# Tuning a minibinder against a Mimiviridae phosphomannomutase

The starting design is a 71-residue minibinder that lays its second and third helices, and the loop between them, against a phosphomannomutase from Mimiviridae.

Target sequence: MTIILFDVDGTLTESGKVLDKKMIDIIIKLYYMGYILGVVGGGTYKKIKKQLRIVLHYFKYIFAESGSVIYVDLRKVKQKNILKNCNKKVLNKLIKKSLYYISKMPIKYSGNQIDLRHGMIYVSCPGIQATNKIRNYFIKKDIKLNLRNNLIINLKKYDKDDEFNINIGGSVGISIQPKGWSKLDAMYYFQELKIEDEIYYFGDKYEPTGNDYPIINYLGDKGIKVNNYLETIDKLVDIFKL

Starting binder: MTKAERKYKRDLKELLKQHKALYKRKKREGASEYTLTEIRMLIPFIKGHLRMGDFTERAVFHFREMLAELS

A model of the two together, with the target as the first chain:
């Protein structure tokens, strides 16, 4: 049996958009040809569900939040909890120090600086609830004073065993996530189940720093690099003789 | 056909009736064209599962969820 896995944004869809008709028709064709379909997306299950809309049930596997939340047959079967499934002491210290260093920044603040997700924490320096005016003020200060890079440097001091990736995220924040938590978690899930099926993966962020790299590199010639969803269609037609 | 597949076939037939009824009700209520289009697009997909003999728990679950969301 062959399993075909897809990144969503930039691979199945334009970023942030829903599937168009061409991709819908291809997904249905693959399904009735007997392929097992899945997605591995960085977004939440809710976002992925919205993007896949009418063809959602053609996908057996949905790895949401880069594999931190796993759905099989539209039922949640596994969920990581960053507050429990990693070094809780170090993570709590990183949260505490994030708030401390943010409090020293010469910026304006709104609410929700710590955005807890299943597989990562997003730290928004002005807060998730910041207006565009407050966000833009932060962006100006960050460019001038290197606020986020200095925050990362300072936070790394409290992660002595280098157990977390701490990276620039979006325009106003940083991400904190355990090392080894990546889209490759989809492969670990299949390995745990002793799945022997052939596996393909299509992804658009395939450079070594991209979030598709770990799974594409793992799969070798079955890790298919694409630059947009139209290229995904072309490669599906060629590889699977559609 | 398995016992489970016979159940899912019955469920899909009922869901087809329910989605058609939902469309007619929403049309009478003056729902937006966007809402009516969303409901109308699902009907051919349910019919397609019945025509192809594709009777799965996953399809039934999804169409039930859509019915609830669009109601």
């Amino acid at each position: 049996m062959t399993i075909i896995l897809f990144d969503v944004d930039g691979t199945l869809t334009e970023s942030g958009k829903v599937l168009d008709k061409k991709m819908i028709d291809i997904i249905i064709k693959l399904y009735y040809m007997g392929y097992i379909l899945g997605v591995v997306g960085g977004g939440t299950y809710k976002k992925i569900k919205k993007q896949l809309r009418i063809v959602l049930h053609y996908f057996k596997y949905i790895f949401a939040e880069s594999g931190s939340v796993i759905y099989v047959d539209l039922r949640k079967v596994k969920q990581k909890n960053i507050l429990k499934n990693c070094n809780k002491k170090v993570l709590n210290k990183l949260i505490k120090k994030s708030l401390y260093y943010i409090s020293k920044m010469p910026i304006k603040y709104s609410g929700n600086q710590i955005d807890l997700r299943h597989g990562m924490i997003y730290v928004s320096c002005p807060g998730i609830q910041a207006t565009n005016k407050i966000r833009n003020y932060f962006i100006k200060k960050d460019i001038k004073l290197n606020l986020r890079n200095n925050l990362i440097i300072n936070l790394k001091k409290y992660d002595k065993d280098d157990e977390f990736n701490i990276n620039i995220g979006g325009s106003v924040g940083i991400s904190i996530q355990p090392k080894g938590w990546s889209k490759l978690d989809a492969m670990y899930y299949f390995q745990e189940l002793k799945i022997e099926d052939e596996i393909y993966y299509f992804g658009d962020k395939y450079e070594p720093t991209g979030n598709d790299y770990p799974i594409i590199n793992y799969l070798g010639d079955k890790g298919i690099k694409v630059n947009n969803y139209l290229e995904t269609i072309d490669k599906l037609v060629d590889i699977f003789k559609l | 056909m398995t016992k489970a597949e016979r159940k899912y076939k019955r469920d899909l037939k009922e869901l087809l009736k329910q989605h058609k009824a939902l469309y007619k009700r929403k049309k009478r209520e003056g729902a937006s064209e966007y809402t009516l289009t969303e409901i109308r697009m699902l009907i051919p997909f349910i019919k397609g599962h019945l025509r192809m003999g594709d009777f799965t728990e996953r399809a039934v679950f999804h169409f039930r969820e859509m019915l609830a969301e669009l109601s």

All structures and effects on binding here are computed, judged from a prediction of the interface rather than measured.

From helix 2, the binder's Leu42 and Phe45 cover the target's Ile54, while its loop residue Asp54 meets the target's Tyr31 and Tyr32. From helix 3, Arg58, Ala59, His62 and Phe63 surround the target's His57, and three glutamates form salt bridges. Each round makes replacements in the current lead, initially this design, and is compared with it.

## Phe45Trp and Glu65Ser

What happens with a larger ring in helix 2 and a small serine in helix 3? Predicted binding is much weaker, and no reliable pose emerges. The binder's Phe45 rests on the target's Ile28 and Ile54, where tryptophan may be too bulky. Serine also cannot reproduce Glu65's salt bridge to the target's Lys49, so either replacement could be responsible.

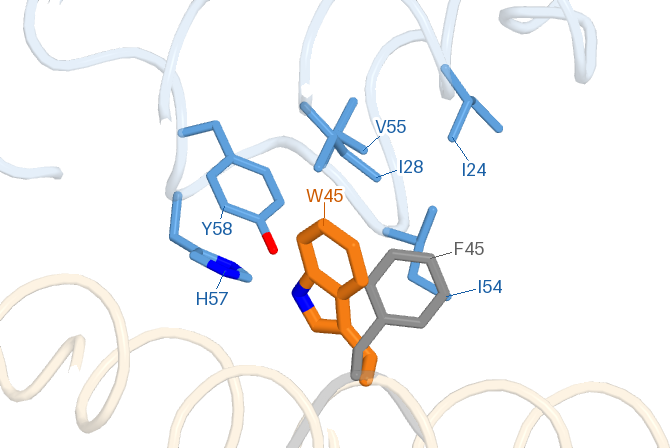
Phe45Trp overlaid on the earlier pose near Ile28 and Ile54, with the old side chain gray, the new one orange and target residues blue. These views use one predicted model apiece and draw its polar contacts as dashes; the text follows the consensus of the predictions, so the two can differ.

## Glu57Leu and Phe61Tyr

How does helix 3 take a leucine and an added hydroxyl? The variant ranks lower. Glu57's salt bridge to the target's Arg75 gives way to a glancing leucine contact, while Tyr61 lies against the target's Leu74 as phenylalanine does. The lost charge pair is the likelier cause, though it is not tested alone.

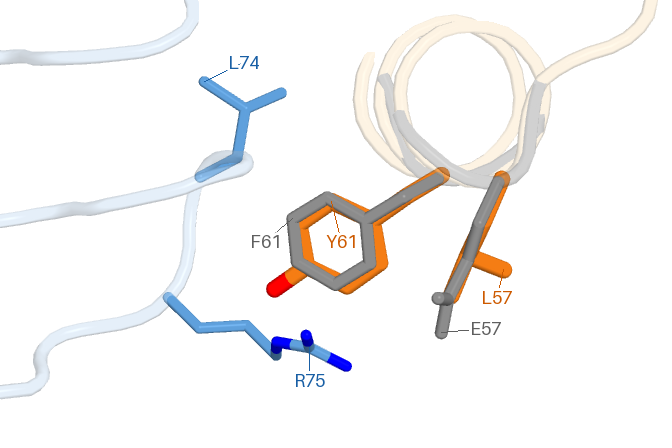
Glu57Leu and Phe61Tyr with the target's Leu74 and Arg75.

## Asp54Asn, Phe63Trp and Leu70Ile

What do three chemically conservative replacements do? Together they weaken predicted binding sharply, leaving the binder's placement uncertain. In the current lead, Asp54 hydrogen-bonds to the target's Tyr31 and Tyr32, Phe63 leans on the target's His57, and Leu70 has no lasting contact. The lost charge or the bigger ring could each disturb this fit.

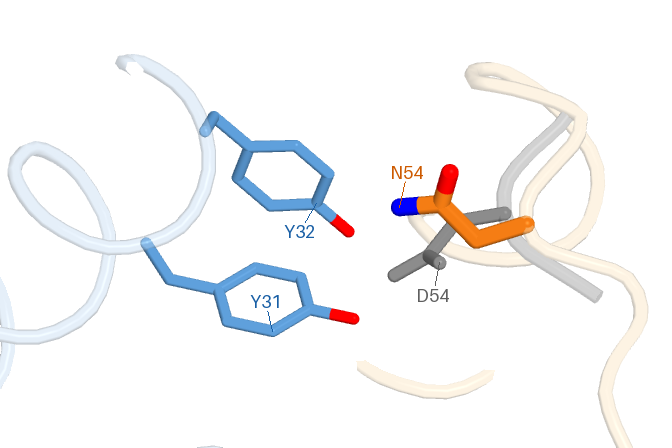
Asp54Asn with the target's Tyr31 and Tyr32.

## Glu65Tyr and Glu69Leu

Can uncharged side chains stand in for two helix 3 glutamates? This design ranks far lower and has no dependable pose. Both glutamates pair with the target's Lys49, and removing them plausibly leaves that positive charge without a partner.

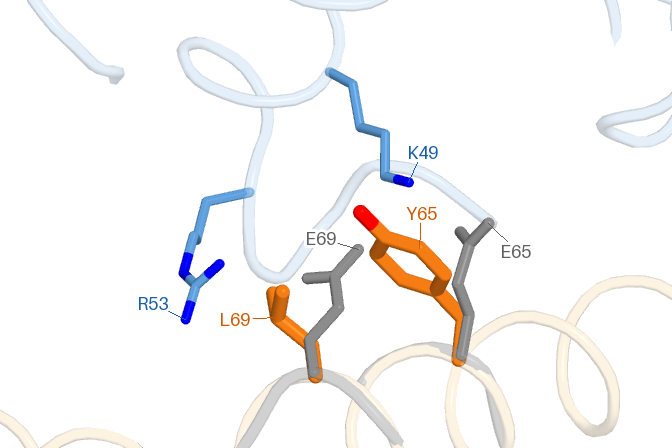
Glu65Tyr and Glu69Leu overlaid on the earlier pose, near the target's Lys49 and Arg53.

## Glu57Asn and Glu69Arg

What if one glutamate turns neutral and another positive? Predicted binding falls steeply, and the docking becomes uncertain. Asparagine cannot form Glu57's salt bridge to the target's Arg75, and arginine at 69 might repel the target's Lys49.

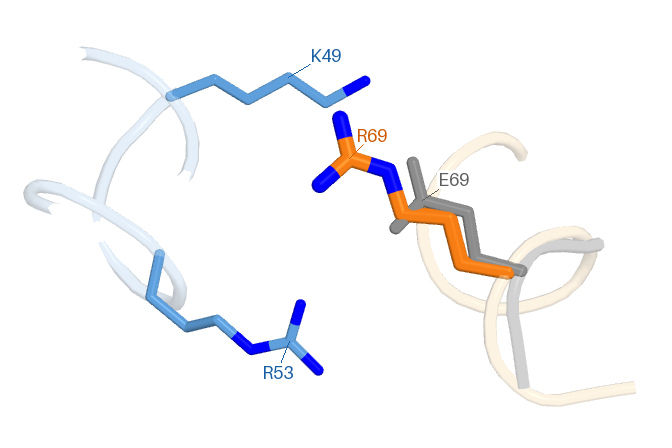
Glu69Arg overlaid on the earlier pose, near the target's Lys49 and Arg53.

## Asp54Gln and Ala59Gly

How do a longer loop side chain and a glycine in helix 3 fare? They rank much lower, with no convincing pose. Glutamine drops the charge that Asp54 presents to the target's Tyr31 and Tyr32. Glycine removes the methyl group touching the target's His57 and may also loosen the helix.

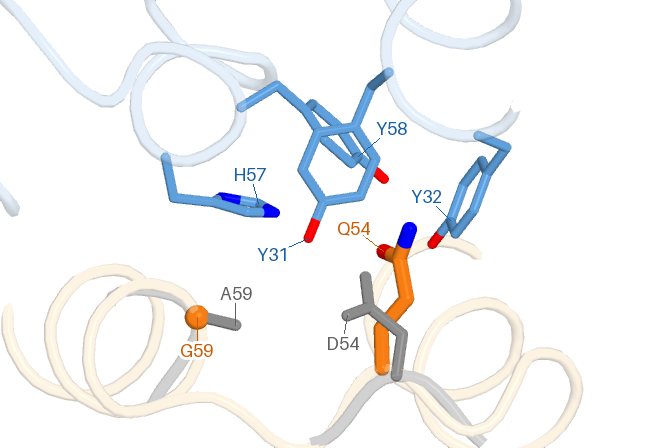
Asp54Gln and Ala59Gly overlaid on the earlier pose, near the target's Tyr31, Tyr32 and His57.

## Gly48Gln, Met52Lys and Ala68Lys

What comes of adding a glutamine and two lysines? Predicted binding is stronger, and this variant becomes the current lead. Gln48 reaches the target's Tyr32, which glycine does not, and Lys52 takes over methionine's packing on that ring. Position 68 stays clear of the target. Extra packing and a steadier helix 2 could both help, but no single replacement can be credited.

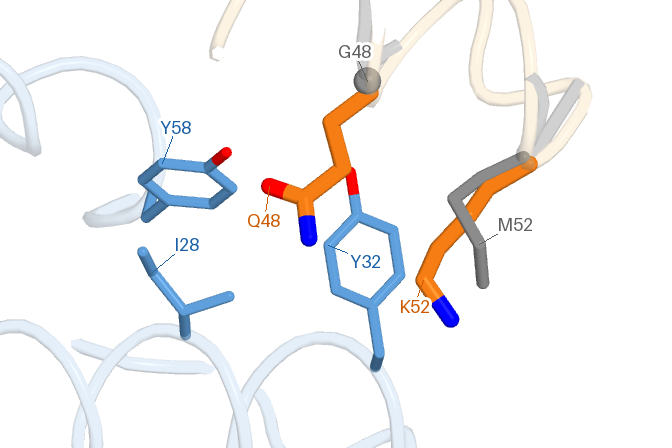
Gly48Gln and Met52Lys with the target's Ile28, Tyr32 and Tyr58.

## Lys52Glu and His62Asn

What follows a charge reversal in helix 2 and a smaller side chain in helix 3? The ranking drops a long way. Glu52 still lies on the target's Tyr32. Asn62 keeps histidine's contacts with the target's Leu56 and His57, but loses those with Ile54, Leu74 and the Arg53 backbone.

Elsewhere, the binder's Phe45 gains the target's Ile24, and its Met66 gains Ile54. These apparently fail to make up for the missing ring, though the charge reversal may also contribute.

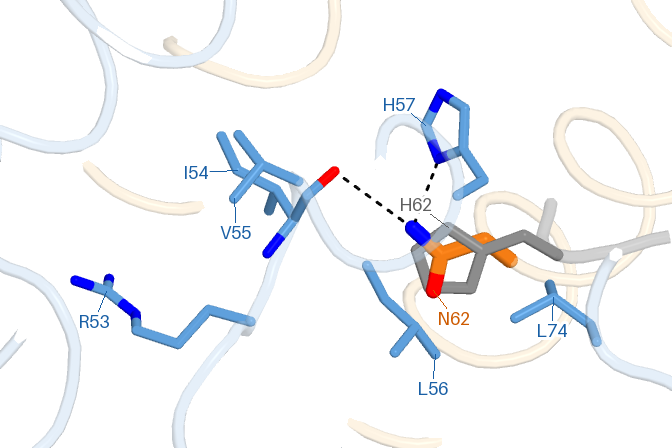
His62Asn with the target's Arg53, Ile54, Leu56, His57 and Leu74.

## Glu38Gln, His62Met and Phe63Leu

How does the binder respond to losing an acid and two rings? Predicted binding is far weaker, and no pose can be trusted. Methionine cannot copy His62's hydrogen bonds to the target's His57 and Arg53 backbone. Glutamine forfeits Glu38's salt bridge to that arginine, and leucine offers His57 less surface than Phe63. Any of these could matter.

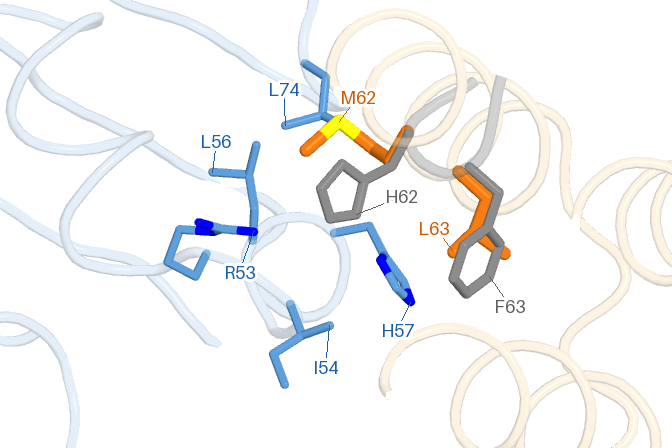
His62Met and Phe63Leu overlaid on the earlier pose, near the target's Arg53, Ile54 and His57.

## Met41Ile and Phe63His

What about a branched side chain in helix 2 and a polar ring in helix 3? The pair ranks far below the current lead. Ile41 loses methionine's faint touch on the target's Ile54, and His63 only grazes the target's His57, where phenylalanine packs.

The binder's Ala59 also loses His57, while its His49 switches a hydrogen bond from the target's Tyr58 to Tyr32. Thinner packing around His57 is a plausible cause.

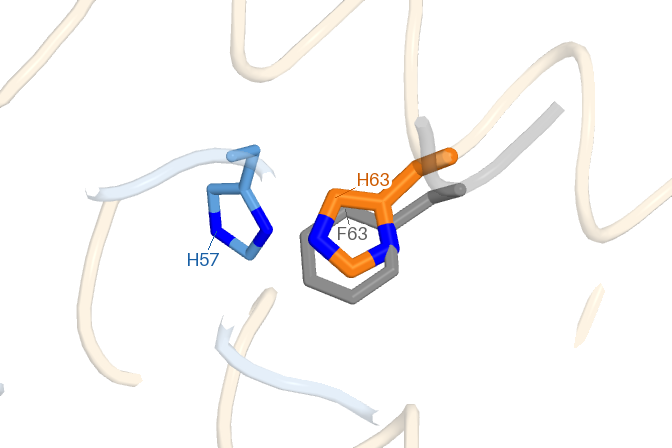
Phe63His with the target's His57.

## Gln48Asn, Arg58Asp and Met66Gln

Where do two amides and an aspartate leave the design? Its predicted binding is much weaker, with the pose unresolved. The binder's Arg58 hydrogen-bonds to the target's His57 backbone, packs along Phe59, Lys60 and Leu74, and pairs with Asp73. A short aspartate would lose that reach and might repel Asp73. Shortening Gln48 beside the target's Tyr32, or altering Met66, which brushes its Arg53, could add to the cost.

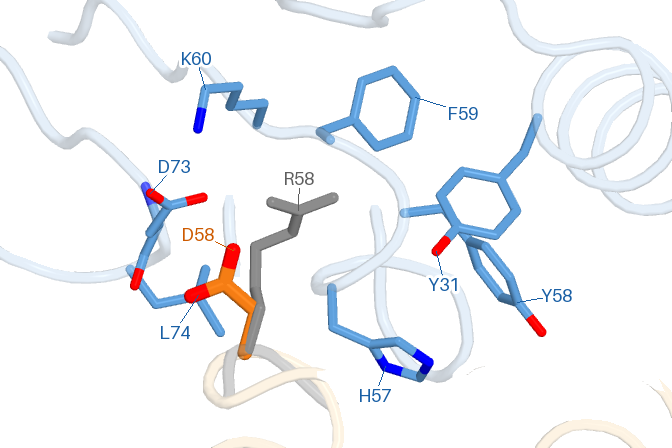
Arg58Asp overlaid on the earlier pose, near the target's His57, Lys60, Asp73 and Leu74.

## Asp54Asn

What does this loop replacement do alone? It ranks far lower. Yet Asn54 hydrogen-bonds to and packs against the target's Tyr31 and Tyr32, just as aspartate does. The binder's His49 loses its hydrogen bond to the target's Tyr58 and settles against His57.

These shifts hardly explain so large a drop. A charged carboxylate may accept stronger hydrogen bonds or hold the loop better, which would also fit the earlier asparagine and glutamine variants.

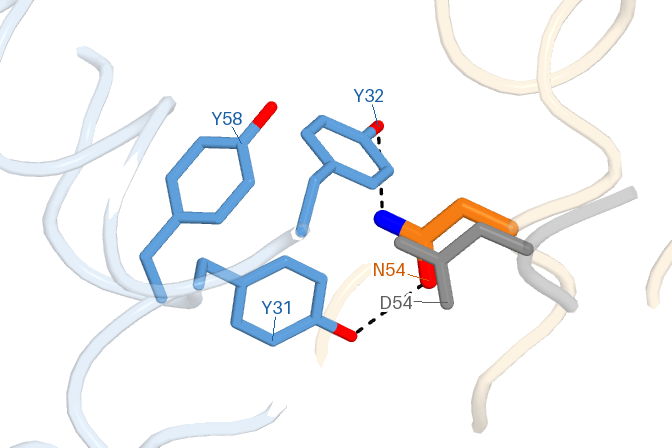
Asp54Asn with the target's Tyr31, Tyr32 and Tyr58.

## His19Tyr

Does a replacement in helix 1 make a difference? Predicted binding strengthens, so Tyr19 is carried forward. Neither side chain makes steady contact with the target, and the contacts do not explain the gain. Tyrosine may support the binder's own fold.

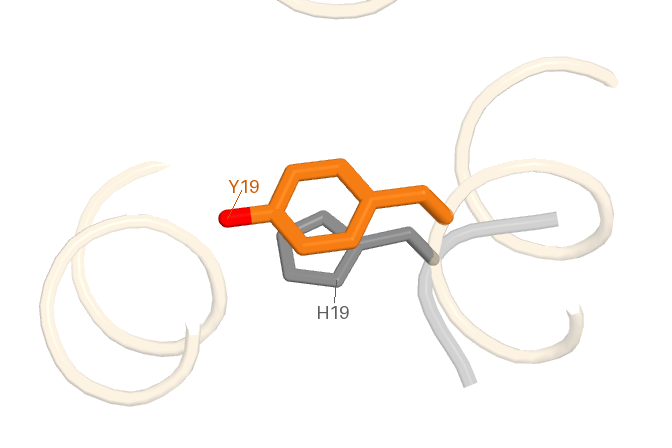
His19Tyr, with no target residue close enough to be drawn.

## Thr56Val, Ala59Ser and Phe61Ser

What results from moving hydroxyl groups around the loop and helix 3? The design ranks much lower and finds no reliable placement. In the current lead, Thr56 skims the target's Tyr31, Ala59 touches its His57, and Phe61 covers its Leu74. Giving up that large hydrophobic ring is one likely cost, inseparable here from the other replacements.

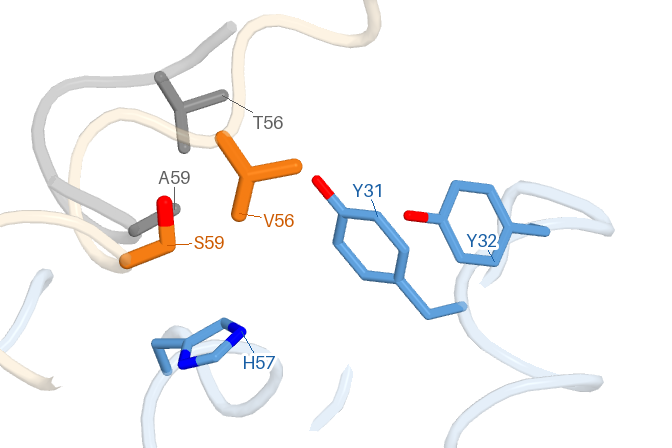
Thr56Val and Ala59Ser with the target's Tyr31, Tyr32 and His57.

## Thr37Asn and Pro44Lys

How does helix 2 take an asparagine and a lysine? The variant ranks higher and becomes the current lead. Position 37 stays off the target, while Lys44, unlike proline, comes near the target's like-charged Lys21, hardly an advantage in itself.

The binder's Glu38 and Met41 now pack on the target's Ile54, and Met41 also reaches Ile24. Meanwhile, the binder's His49, His62 and Glu69 lose contacts with Tyr58, Leu74 and Lys49, respectively. Removing proline may let the helix seat better, although the two replacements are not separated.

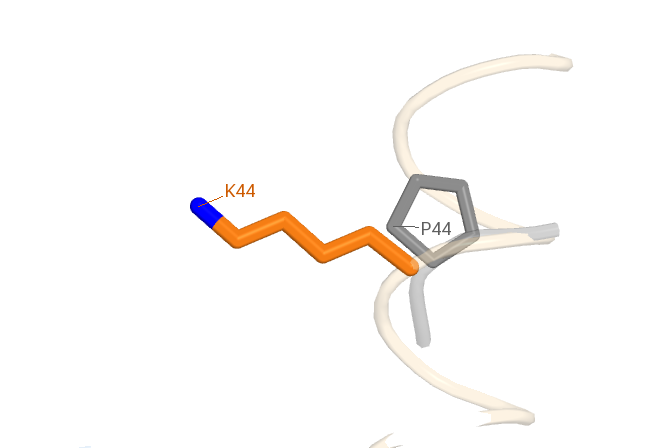
Pro44Lys, with no target residue close enough to be drawn.

## What this target wants

The best design combines His19Tyr, Thr37Asn, Pro44Lys, Gly48Gln, Met52Lys and Ala68Lys. It ranks far above the start, with a confidently predicted interface.

Final binder: MTKAERKYKRDLKELLKQYKALYKRKKREGASEYTLNEIRMLIKFIKQHLRKGDFTERAVFHFREMLKELS

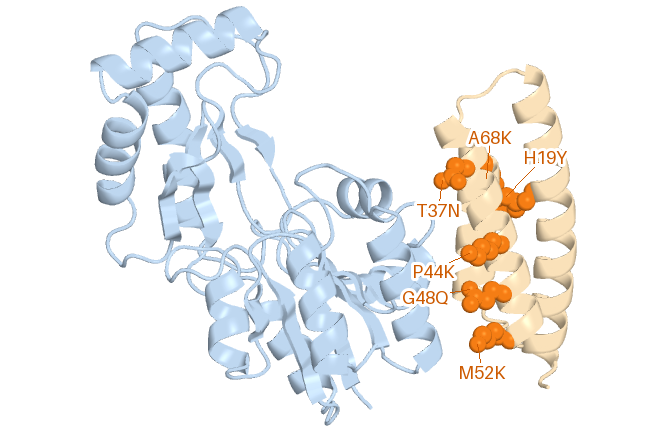
The final complex, with the target pale blue, the binder pale orange and side chains that differ from the start as orange spheres.

The predictions favor hydrophobic binder residues, Met41, Leu42 and Phe45, over the target's patch of Ile24, Ile28, Ile54 and Val55. The target's His57 is best surrounded by hydrogen-bonding His49, Arg58 and His62 and nonpolar Ala59 and Phe63, with the binder's Phe61 covering nearby Leu74. The target's Tyr31 and Tyr32 suit aspartate at binder position 54, with long side chains at 48 and 52 against Tyr32.

Complementary charges complete the modelled interface: the binder's Glu38 and Glu69 meet the target's Arg53, Glu57 meets Arg75, Glu65 meets Lys49, and Arg58 meets Asp73.

Only Asp54Asn and His19Tyr are tested singly, so most preferences remain inferences. The predictions argue against neutralizing Asp54, removing those salt bridges, enlarging Phe45 or trimming the side chains around the target's His57. They favor keeping that core while adjusting its surroundings, including replacing the glycine and proline in helix 2.